User: The target is a family 25 glycosyl transferase from Burkholderiales: MSTTFKIYCINLDHRTDRWQDAQKNHRANGLVPEEISRWSAIVDKDFGALGCTKSHVSALTHFLTRETAPYCVILEDDFDFTRPVSEFVACFNRLAEHHIEWDVLLLTGTAVLAYEPNNNAGAARIFESQTTAGYVVSRNYVPTLLACFAETIPAMEKMRHIRPREFATMRLAVDMVWKRLQRNDRWYICHPAIGRQRPSFSDIMNQHVDYGAVTYGVAQP

The starting minibinder is: MTKKEKRRKYLLAYREFAKEMIEIHKELLADDEEEVNYMDKHGNQLKPEEVDEDDPDIIPFNLFNPENLEARLEEFKRDLKVTEKKLKKLDAE

Computed backbone of the complex, before any changes:
């Protein structure tokens, strides 16, 4: 695990409740605490999507410049494993055994539009999907993903005065801008998913959101 | 408000958002001399004179990828055209 993967869990410092829940879920599913780096999320009270983007950029940049592992795993503090980490490792190994080259492997997704599985690896090729709650990126692809995420930062900084903020989130959030990469590059999702985004109250939506149901569509050429 | 009035209000707001995004992306493409930016661990963007490249808490981020910026500019131009067509259709009903 630790020689192959560097694992970050992004967590806001004031959300100790989320951190405790995440640690509990990690332990329950076979993830050794020493293998996980808590990554302090960047707070932006005015522009949550921008804070989220900066948090992912900072974690991936640290991976690229400070680590040597060939794969980076990003978890958010509201990601729950619903299957043991051994099932993720099995999916990861089957992709290699079948000589499937991939850039990103998602542990979970929402609004997933995927092609039929191309193999018996237990993964589906993605056309597009949402949520950055849990994903794996190969070291060689990190610069590509970073460029996609980071270049939105100047745009979002220039639009701080623009309302409603919802439009910016809909168009520039990390899991919206990455869809262009998904369509063009080798993105897969574990099938069945390794986890889900935990249900929580959304301040933006002012309602409880349950991400537990992963819905798949079939992409057509 | 009626459903038509709510939809019109939404489309008008999105039209203005798309116009602003077009201008922002044109500005970013025009100002391409700095490919690397830096932020501190709290996400505050740093001026070049504030950067200590040996500080492990300073996060380089870039930054300028003209292919990605051009792609997003074209997406917002398309958004604007689609929104204007929807407004024209809605106003004709």
């Amino acid at each position: 695990m630790s020689t192959t993967f560097k694992i970050y869990c992004i967590n806001l410092d004031h959300r100790t409740d989320r951190w405790q829940d995440a640690q509990k879920n990690h332990r329950a599913n076979g993830l050794v605490p020493e293998e996980i780096s808590r990554w302090s999320a960047i707070v932006d009270k005015d522009f949550g999507a921008l804070g989220c983007t900066k948090s992912h950029v900072s974690a991936l940049t640290h991976f690229l410049t400070r680590e040597t592992a060939p794969y980076c795993v990003i978890l958010e503090d509201d990601f729950d494993f619903t299957r043991p980490v051994s099932e993720f490792v099995a999916c990861f190994n089957r992709l290699a055994e079948h000589h499937i080259e991939w850039d990103v492997l998602l542990l979970t997704g929402t609004a997933v539009l995927a092609y039929e599985p191309n193999n018996n690896a237990g993964a589906a090729r993605i056309f597009e999907s949402q949520t950055t709650a849990g994903y794996v990126v190969s070291r060689n692809y990190v610069p590509t993903l970073l460029a996609c995420f980071a270049e939105t930062i100047p745009a979002m900084e220039k639009m701080r005065h623009i309302r409603p903020r919802e439009f910016a989130t809909m168009r520039l959030a990390v899991d919206m801008v990455w869809k262009r990469l998904q369509r063009n590059d080798r993105w897969y999702i574990c099938h069945p998913a390794i986890g889900r985004q935990r249900p929580s109250f959304s301040d933006i939506m002012n309602q409880h959101v349950d991400y537990g149901a992963v819905t798949y569509g079939v992409a057509q050429p | 408000m009626t459903k038509k009035e709510k939809r019109r209000k939404y489309l008008l707001a999105y039209r203005e958002f798309a116009k602003e995004m077009i201008e922002i992306h044109k500005e970013l493409l025009a100002d391409d001399e700095e490919e690397v930016n830096y932020m501190d661990k709290h996400g505050n963007q740093l001026k070049p004179e504030e950067v200590d490249e040996d500080d492990p808490d300073i996060i380089p981020f870039n930054l300028f990828n003209p292919e990605n910026l051009e792609a997003r500019l074209e997406e917002f131009k398309r958004d604007l055209k689609v929104t204007e067509k929807k407004l024209k259709k809605l106003d004709a009903e």

How does it sit?

Expert: Every structure and binding effect here is computed, not measured. Residues numbered above 100 are the target's; lower ones are the binder's unless stated.

Helix 1 lays Y14 and F17 against F167 and R171, and I24 and L28 against A155 and K158. Helix 2 faces E151, R171 and R180. Two strands cover target K54, V57, S58 and T61.

User: Does this step favour binding: Y to S at position 10, Y to R at 14, F to Y at 17 and R to S at 72?

Expert: It strongly disfavours predicted binding, and no reliable pose emerges. The helix 1 aromatics all touched F167, and R72 paired with E151. Making that patch more polar while removing the charge pair probably costs too much.

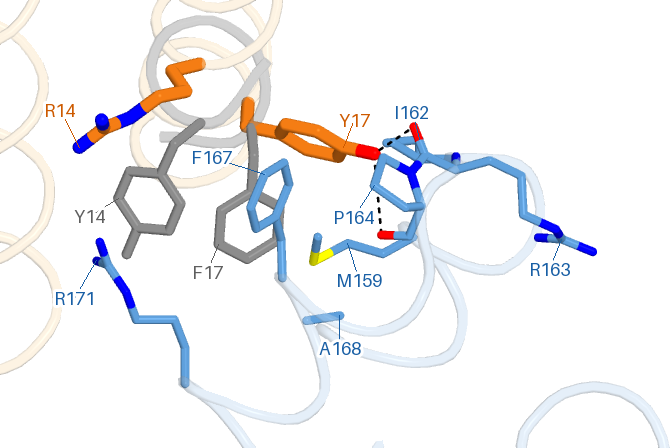
F to Y at 17 and Y to R at 14 near F167 and R171, with old side chains gray, new ones orange and target residues blue. The close-ups each come from a single predicted structure, whose polar contacts are dashed; the description keeps to bonds found in a majority of the models.

User: Should I prioritize F to L at position 17, M to I at 39, R to A at 72 and E to Q at 75?

Expert: No, predicted binding falls steeply, again without a dependable pose. F17 nestled among M159, F167, A168 and R171, and M39 covered target K54 and V57. The helix 2 edits also remove charges that paired with E151 and R171, so no single cause stands out.

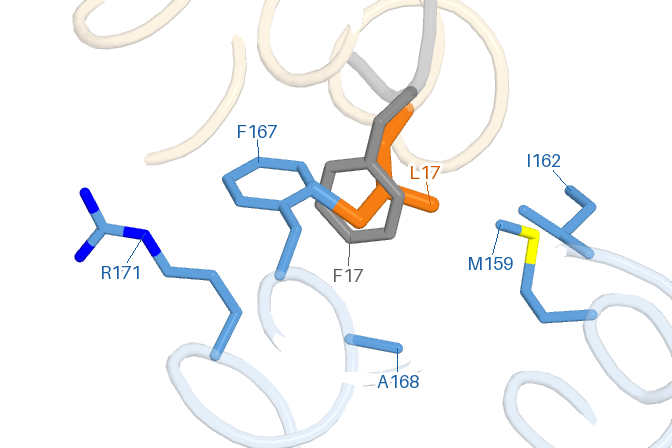
F to L at 17 near M159, F167 and R171.

User: Assume H to Y at position 25, N to F at 68, L to S at 69 and E to D at 75. Does binding drop?

Expert: No, it's predicted to rise, and this becomes the parent sequence. On helix 2, F68 trades asparagine's hydrogen bonds for packing against A147, C148, E151 and L181, a largely nonpolar patch that plausibly suits a ring. Y25 and S69 hydrogen-bond to E151, and position 75 switches its salt bridge from R171 to R180. Any of these may contribute.

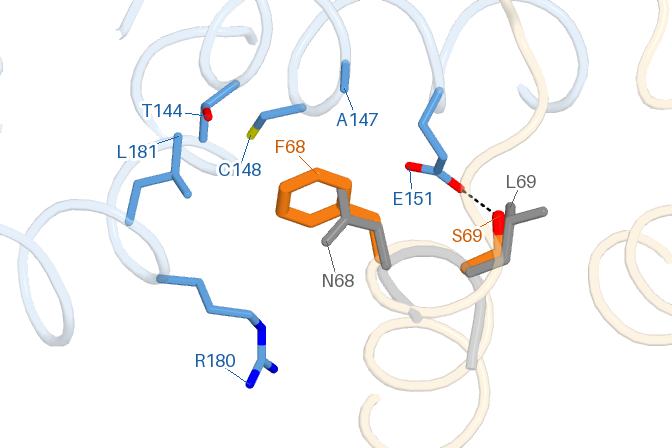
N to F at 68 and L to S at 69 near C148, E151 and L181.

User: Would you keep I to D at position 24?

Expert: Either way; predicted binding holds, so the parent sequence stays. This helix 1 residue loses A155 and M159 but still touches K158, whose positive charge may compensate.

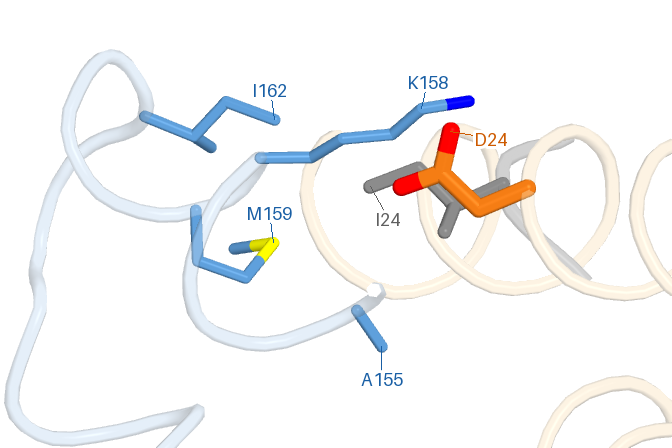
I to D at 24 near A155, K158 and M159.

User: Does L to A at position 63 favour binding?

Expert: It favours predicted binding and joins the parent sequence. This loop residue still touches P154, while N65 and R72 gain packing against E151. A smaller side chain may let its neighbours settle closer.

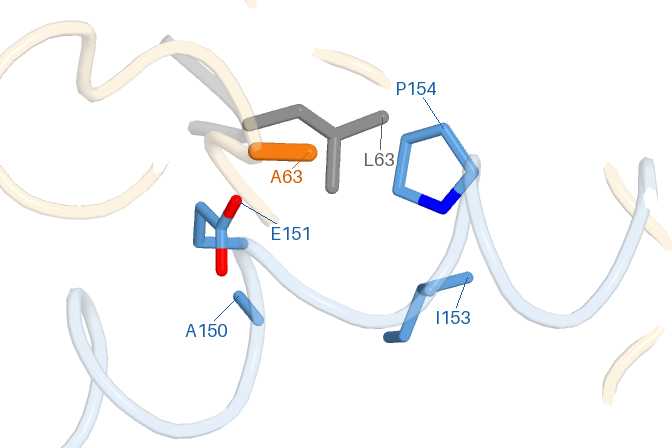
L to A at 63 near E151 and P154.

User: Should I prioritize F to M at position 68?

Expert: No particular reason; predicted binding is unchanged, so F68 stays. Methionine keeps C148 and E151, exchanging A147 and L181 for R180. A flexible hydrophobic chain apparently serves too.

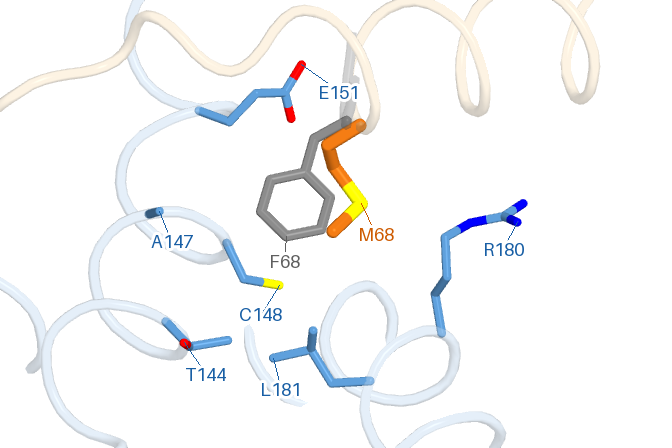
F to M at 68 near C148, R180 and L181.

User: Assume F to R at position 61, A to G at 71, F to M at 76 and D to N at 79. Does binding drop?

Expert: Yes, it's predicted to drop. R61 and M76 still touch I153 and R171 respectively, but R171 loses its salt bridge to position 79 and its hydrogen bond to Y14. G71 only grazes R180, and glycine may also loosen helix 2.

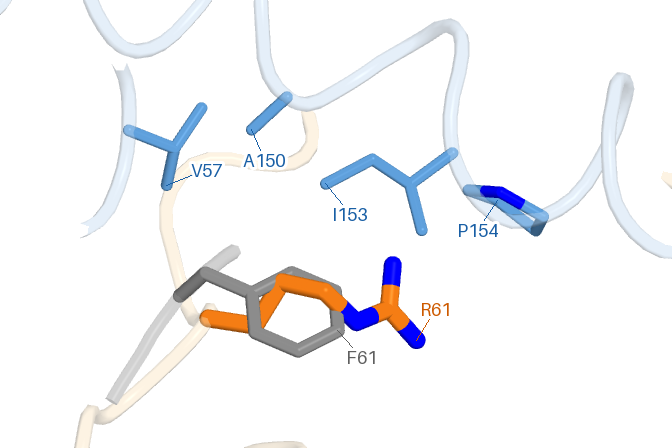
F to R at 61 near A150, I153 and P154.

User: Would you keep K to R at position 41?

Expert: Either way; modelled binding doesn't shift, so K41 stays. The loop lysine hardly reached the target. Arginine touches target W39 and hydrogen-bonds to target S40's backbone, but D75 loses its salt bridge to R180, perhaps cancelling the gain.

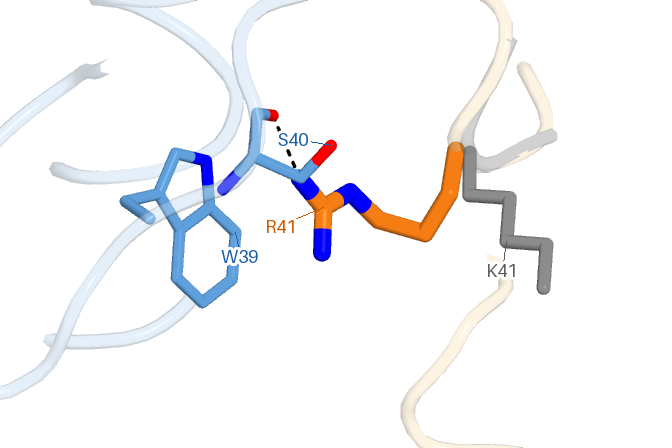
K to R at 41 near target W39 and S40.

User: Does this favour binding: Y to F at position 10, A to L at 13, E to P at 53 and A to L at 71?

Expert: It's predicted neither to help nor to hurt, leaving the parent sequence intact. Positions 10 and 13 still meet F167, 71 still meets R180, and loop position 53 had little contact to lose. The added bulk finds no new partners.

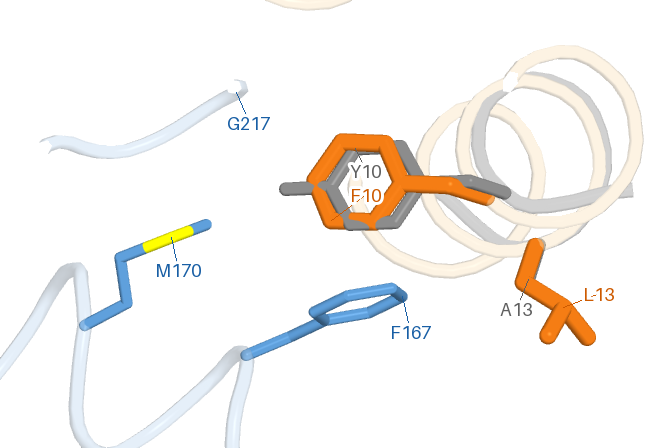
Y to F at 10 and A to L at 13 near F167 and M170.

User: Should I prioritize M to Y at position 39, A to R at 63, A to E at 71 and R to L at 72?

Expert: No, predicted binding falls sharply. Leucine cannot replace R72's salt bridge to E151 or its hydrogen bond to C148's backbone. R63 leaves P154, and Y39 exchanges target V57 for I153. E71's new salt bridge to R180 apparently cannot compensate.

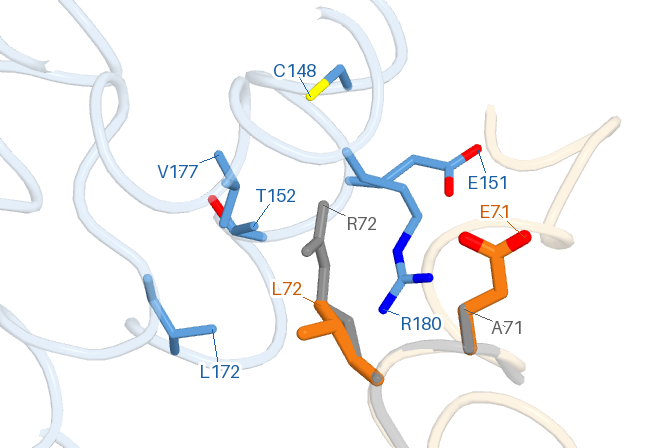
R to L at 72 and A to E at 71 near C148, E151 and R180.

User: Assume F to D at position 76. Does binding drop?

Expert: No, it's predicted to stay level, and F76 remains. On helix 2, packing against R171 becomes a salt bridge, while Y14 loses its hydrogen bond there. Arginine can partner either a ring or an acid, which may explain the tie.

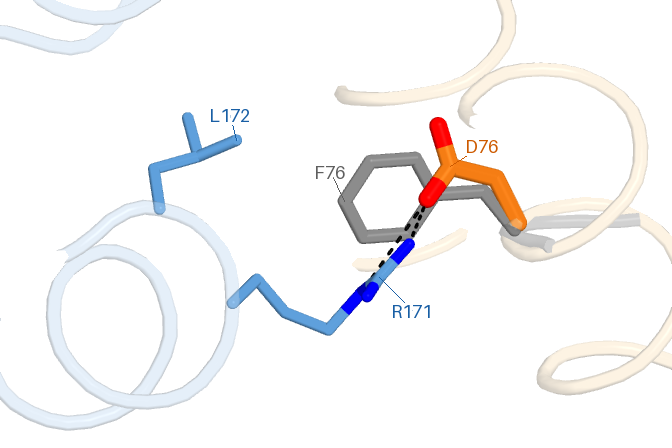
F to D at 76 near R171 and L172.

User: Would you keep Y to V at position 14, I to W at 24, M to Q at 39 and F to W at 76?

Expert: Drop them; predicted binding suffers badly. V14 loses M170 and the hydrogen bond to R171, and Q39 only brushes the target. W76 still meets R171, but W24 trades M159 for P154. Its bulk may displace helix 1, since E27 also loses its salt bridge to K158.

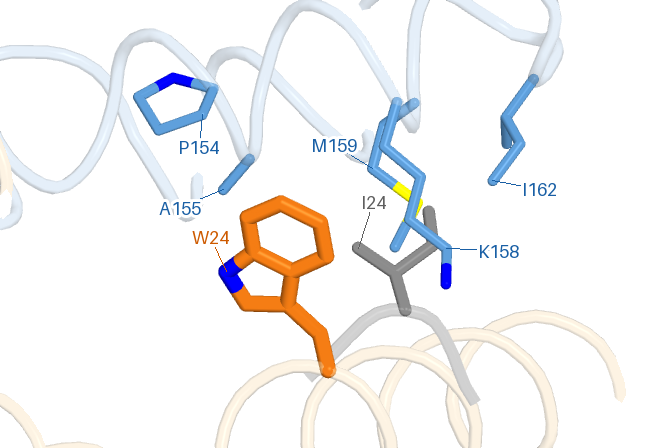
I to W at 24 near P154, K158 and M159.

User: Does D to Q at position 75 favour binding?

Expert: Predicted binding stays about the same, so D75 remains. Neutral glutamine gives up the salt bridge to R180 and only skims R171, suggesting that this charge pair is dispensable.

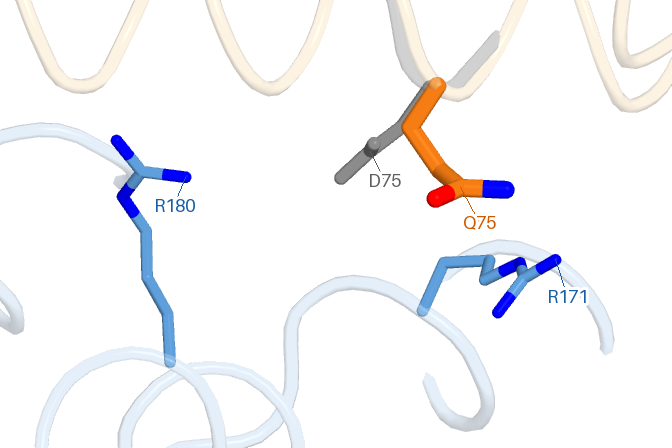
D to Q at 75 near R171 and R180.

User: Should I prioritize F to S at position 17, E to V at 20, E to W at 27 and S to N at 69?

Expert: No, expected binding falls a long way. S17 hydrogen-bonds to R171 but abandons M159 and A168. V20 moves from I162 to F167, which Y10, A13 and Y14 all leave, suggesting that helix 1 slips. W27 cannot form a salt bridge with K158, and N69 loses the hydrogen bond to E151.

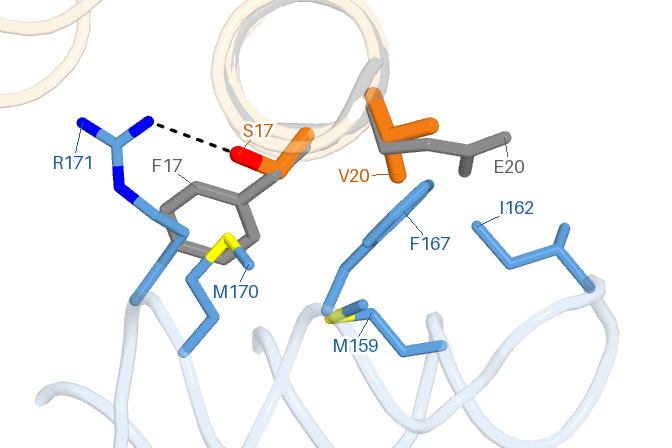
F to S at 17 and E to V at 20 near M159, I162 and F167, with the old binder overlaid on the new pose.

User: Assume A to W at position 13, N to H at 65, F to K at 68 and S to V at 69. Does binding drop?

Expert: Yes, a large drop is predicted, and the binder shifts. W13 meets K179 instead of F167. Positions 65, 68 and 69, formerly around E151, lose all steady contact. Lysine probably suits F68's nonpolar patch poorly, though it isn't tested alone.

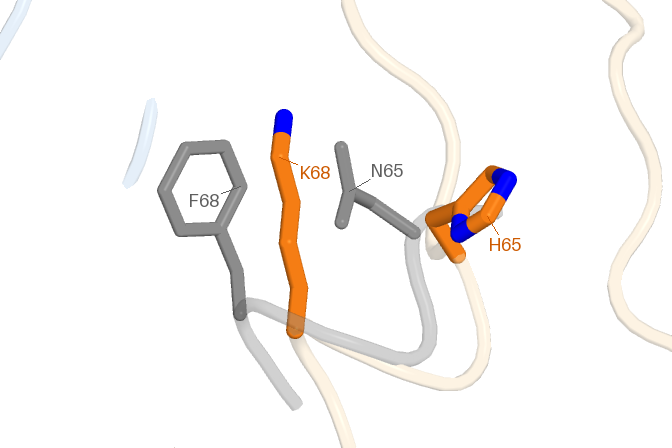
F to K at 68 and N to H at 65, with the old binder overlaid on the new pose and no target residue close enough to draw.

User: Would you keep Y to F at position 14, I to Q at 59, A to V at 63 and S to V at 69?

Expert: Drop them; modelled binding suffers. F14 retains its packing and V63 adds A150, but strand residue Q59 loses target T61. Removing the hydroxyls at 14 and 69 costs hydrogen bonds to R171 and E151, a plausible part of the decline.

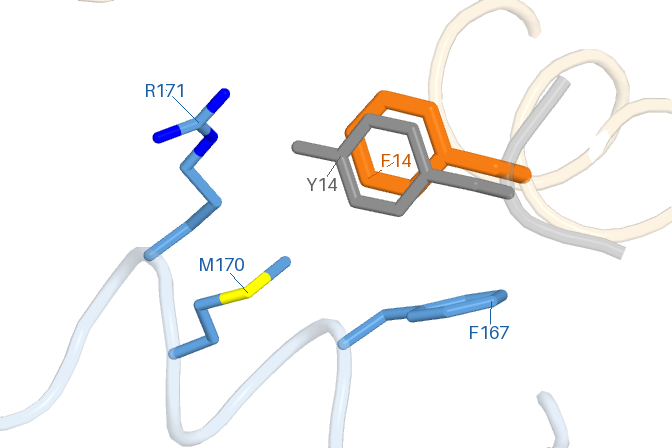
Y to F at 14 near F167, M170 and R171.

User: Which design is best overall?

Expert: The one carrying Y25, A63, F68, S69 and D75, predicted to bind far better than the start: MTKKEKRRKYLLAYREFAKEMIEIYKELLADDEEEVNYMDKHGNQLKPEEVDEDDPDIIPFNAFNPEFSEARLEDFKRDLKVTEKKLKKLDAE

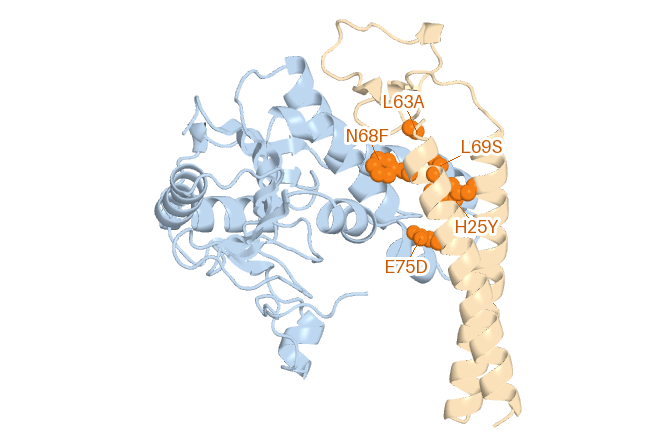
The whole final complex, target pale blue and binder pale orange, with changed side chains as orange spheres.

User: What does this target want from a binder?

Expert: The predictions favour aromatics at 14 and 17 against F167 and R171, and hydrogen-bond donors around E151: Y25, S69 and positively charged R72. They favour M39 and I59 on the strands, and D79 facing R171. These preferences are inferred from combined edits.

Single edits support small alanine over leucine at 63, and either phenylalanine or methionine at 68. Positions 24 and 76 tolerate aspartate, and 75 needs no charge.

The predictions argue against combinations that shrink the helix 1 aromatics, put lysine at 68 or strip E151 of its partners.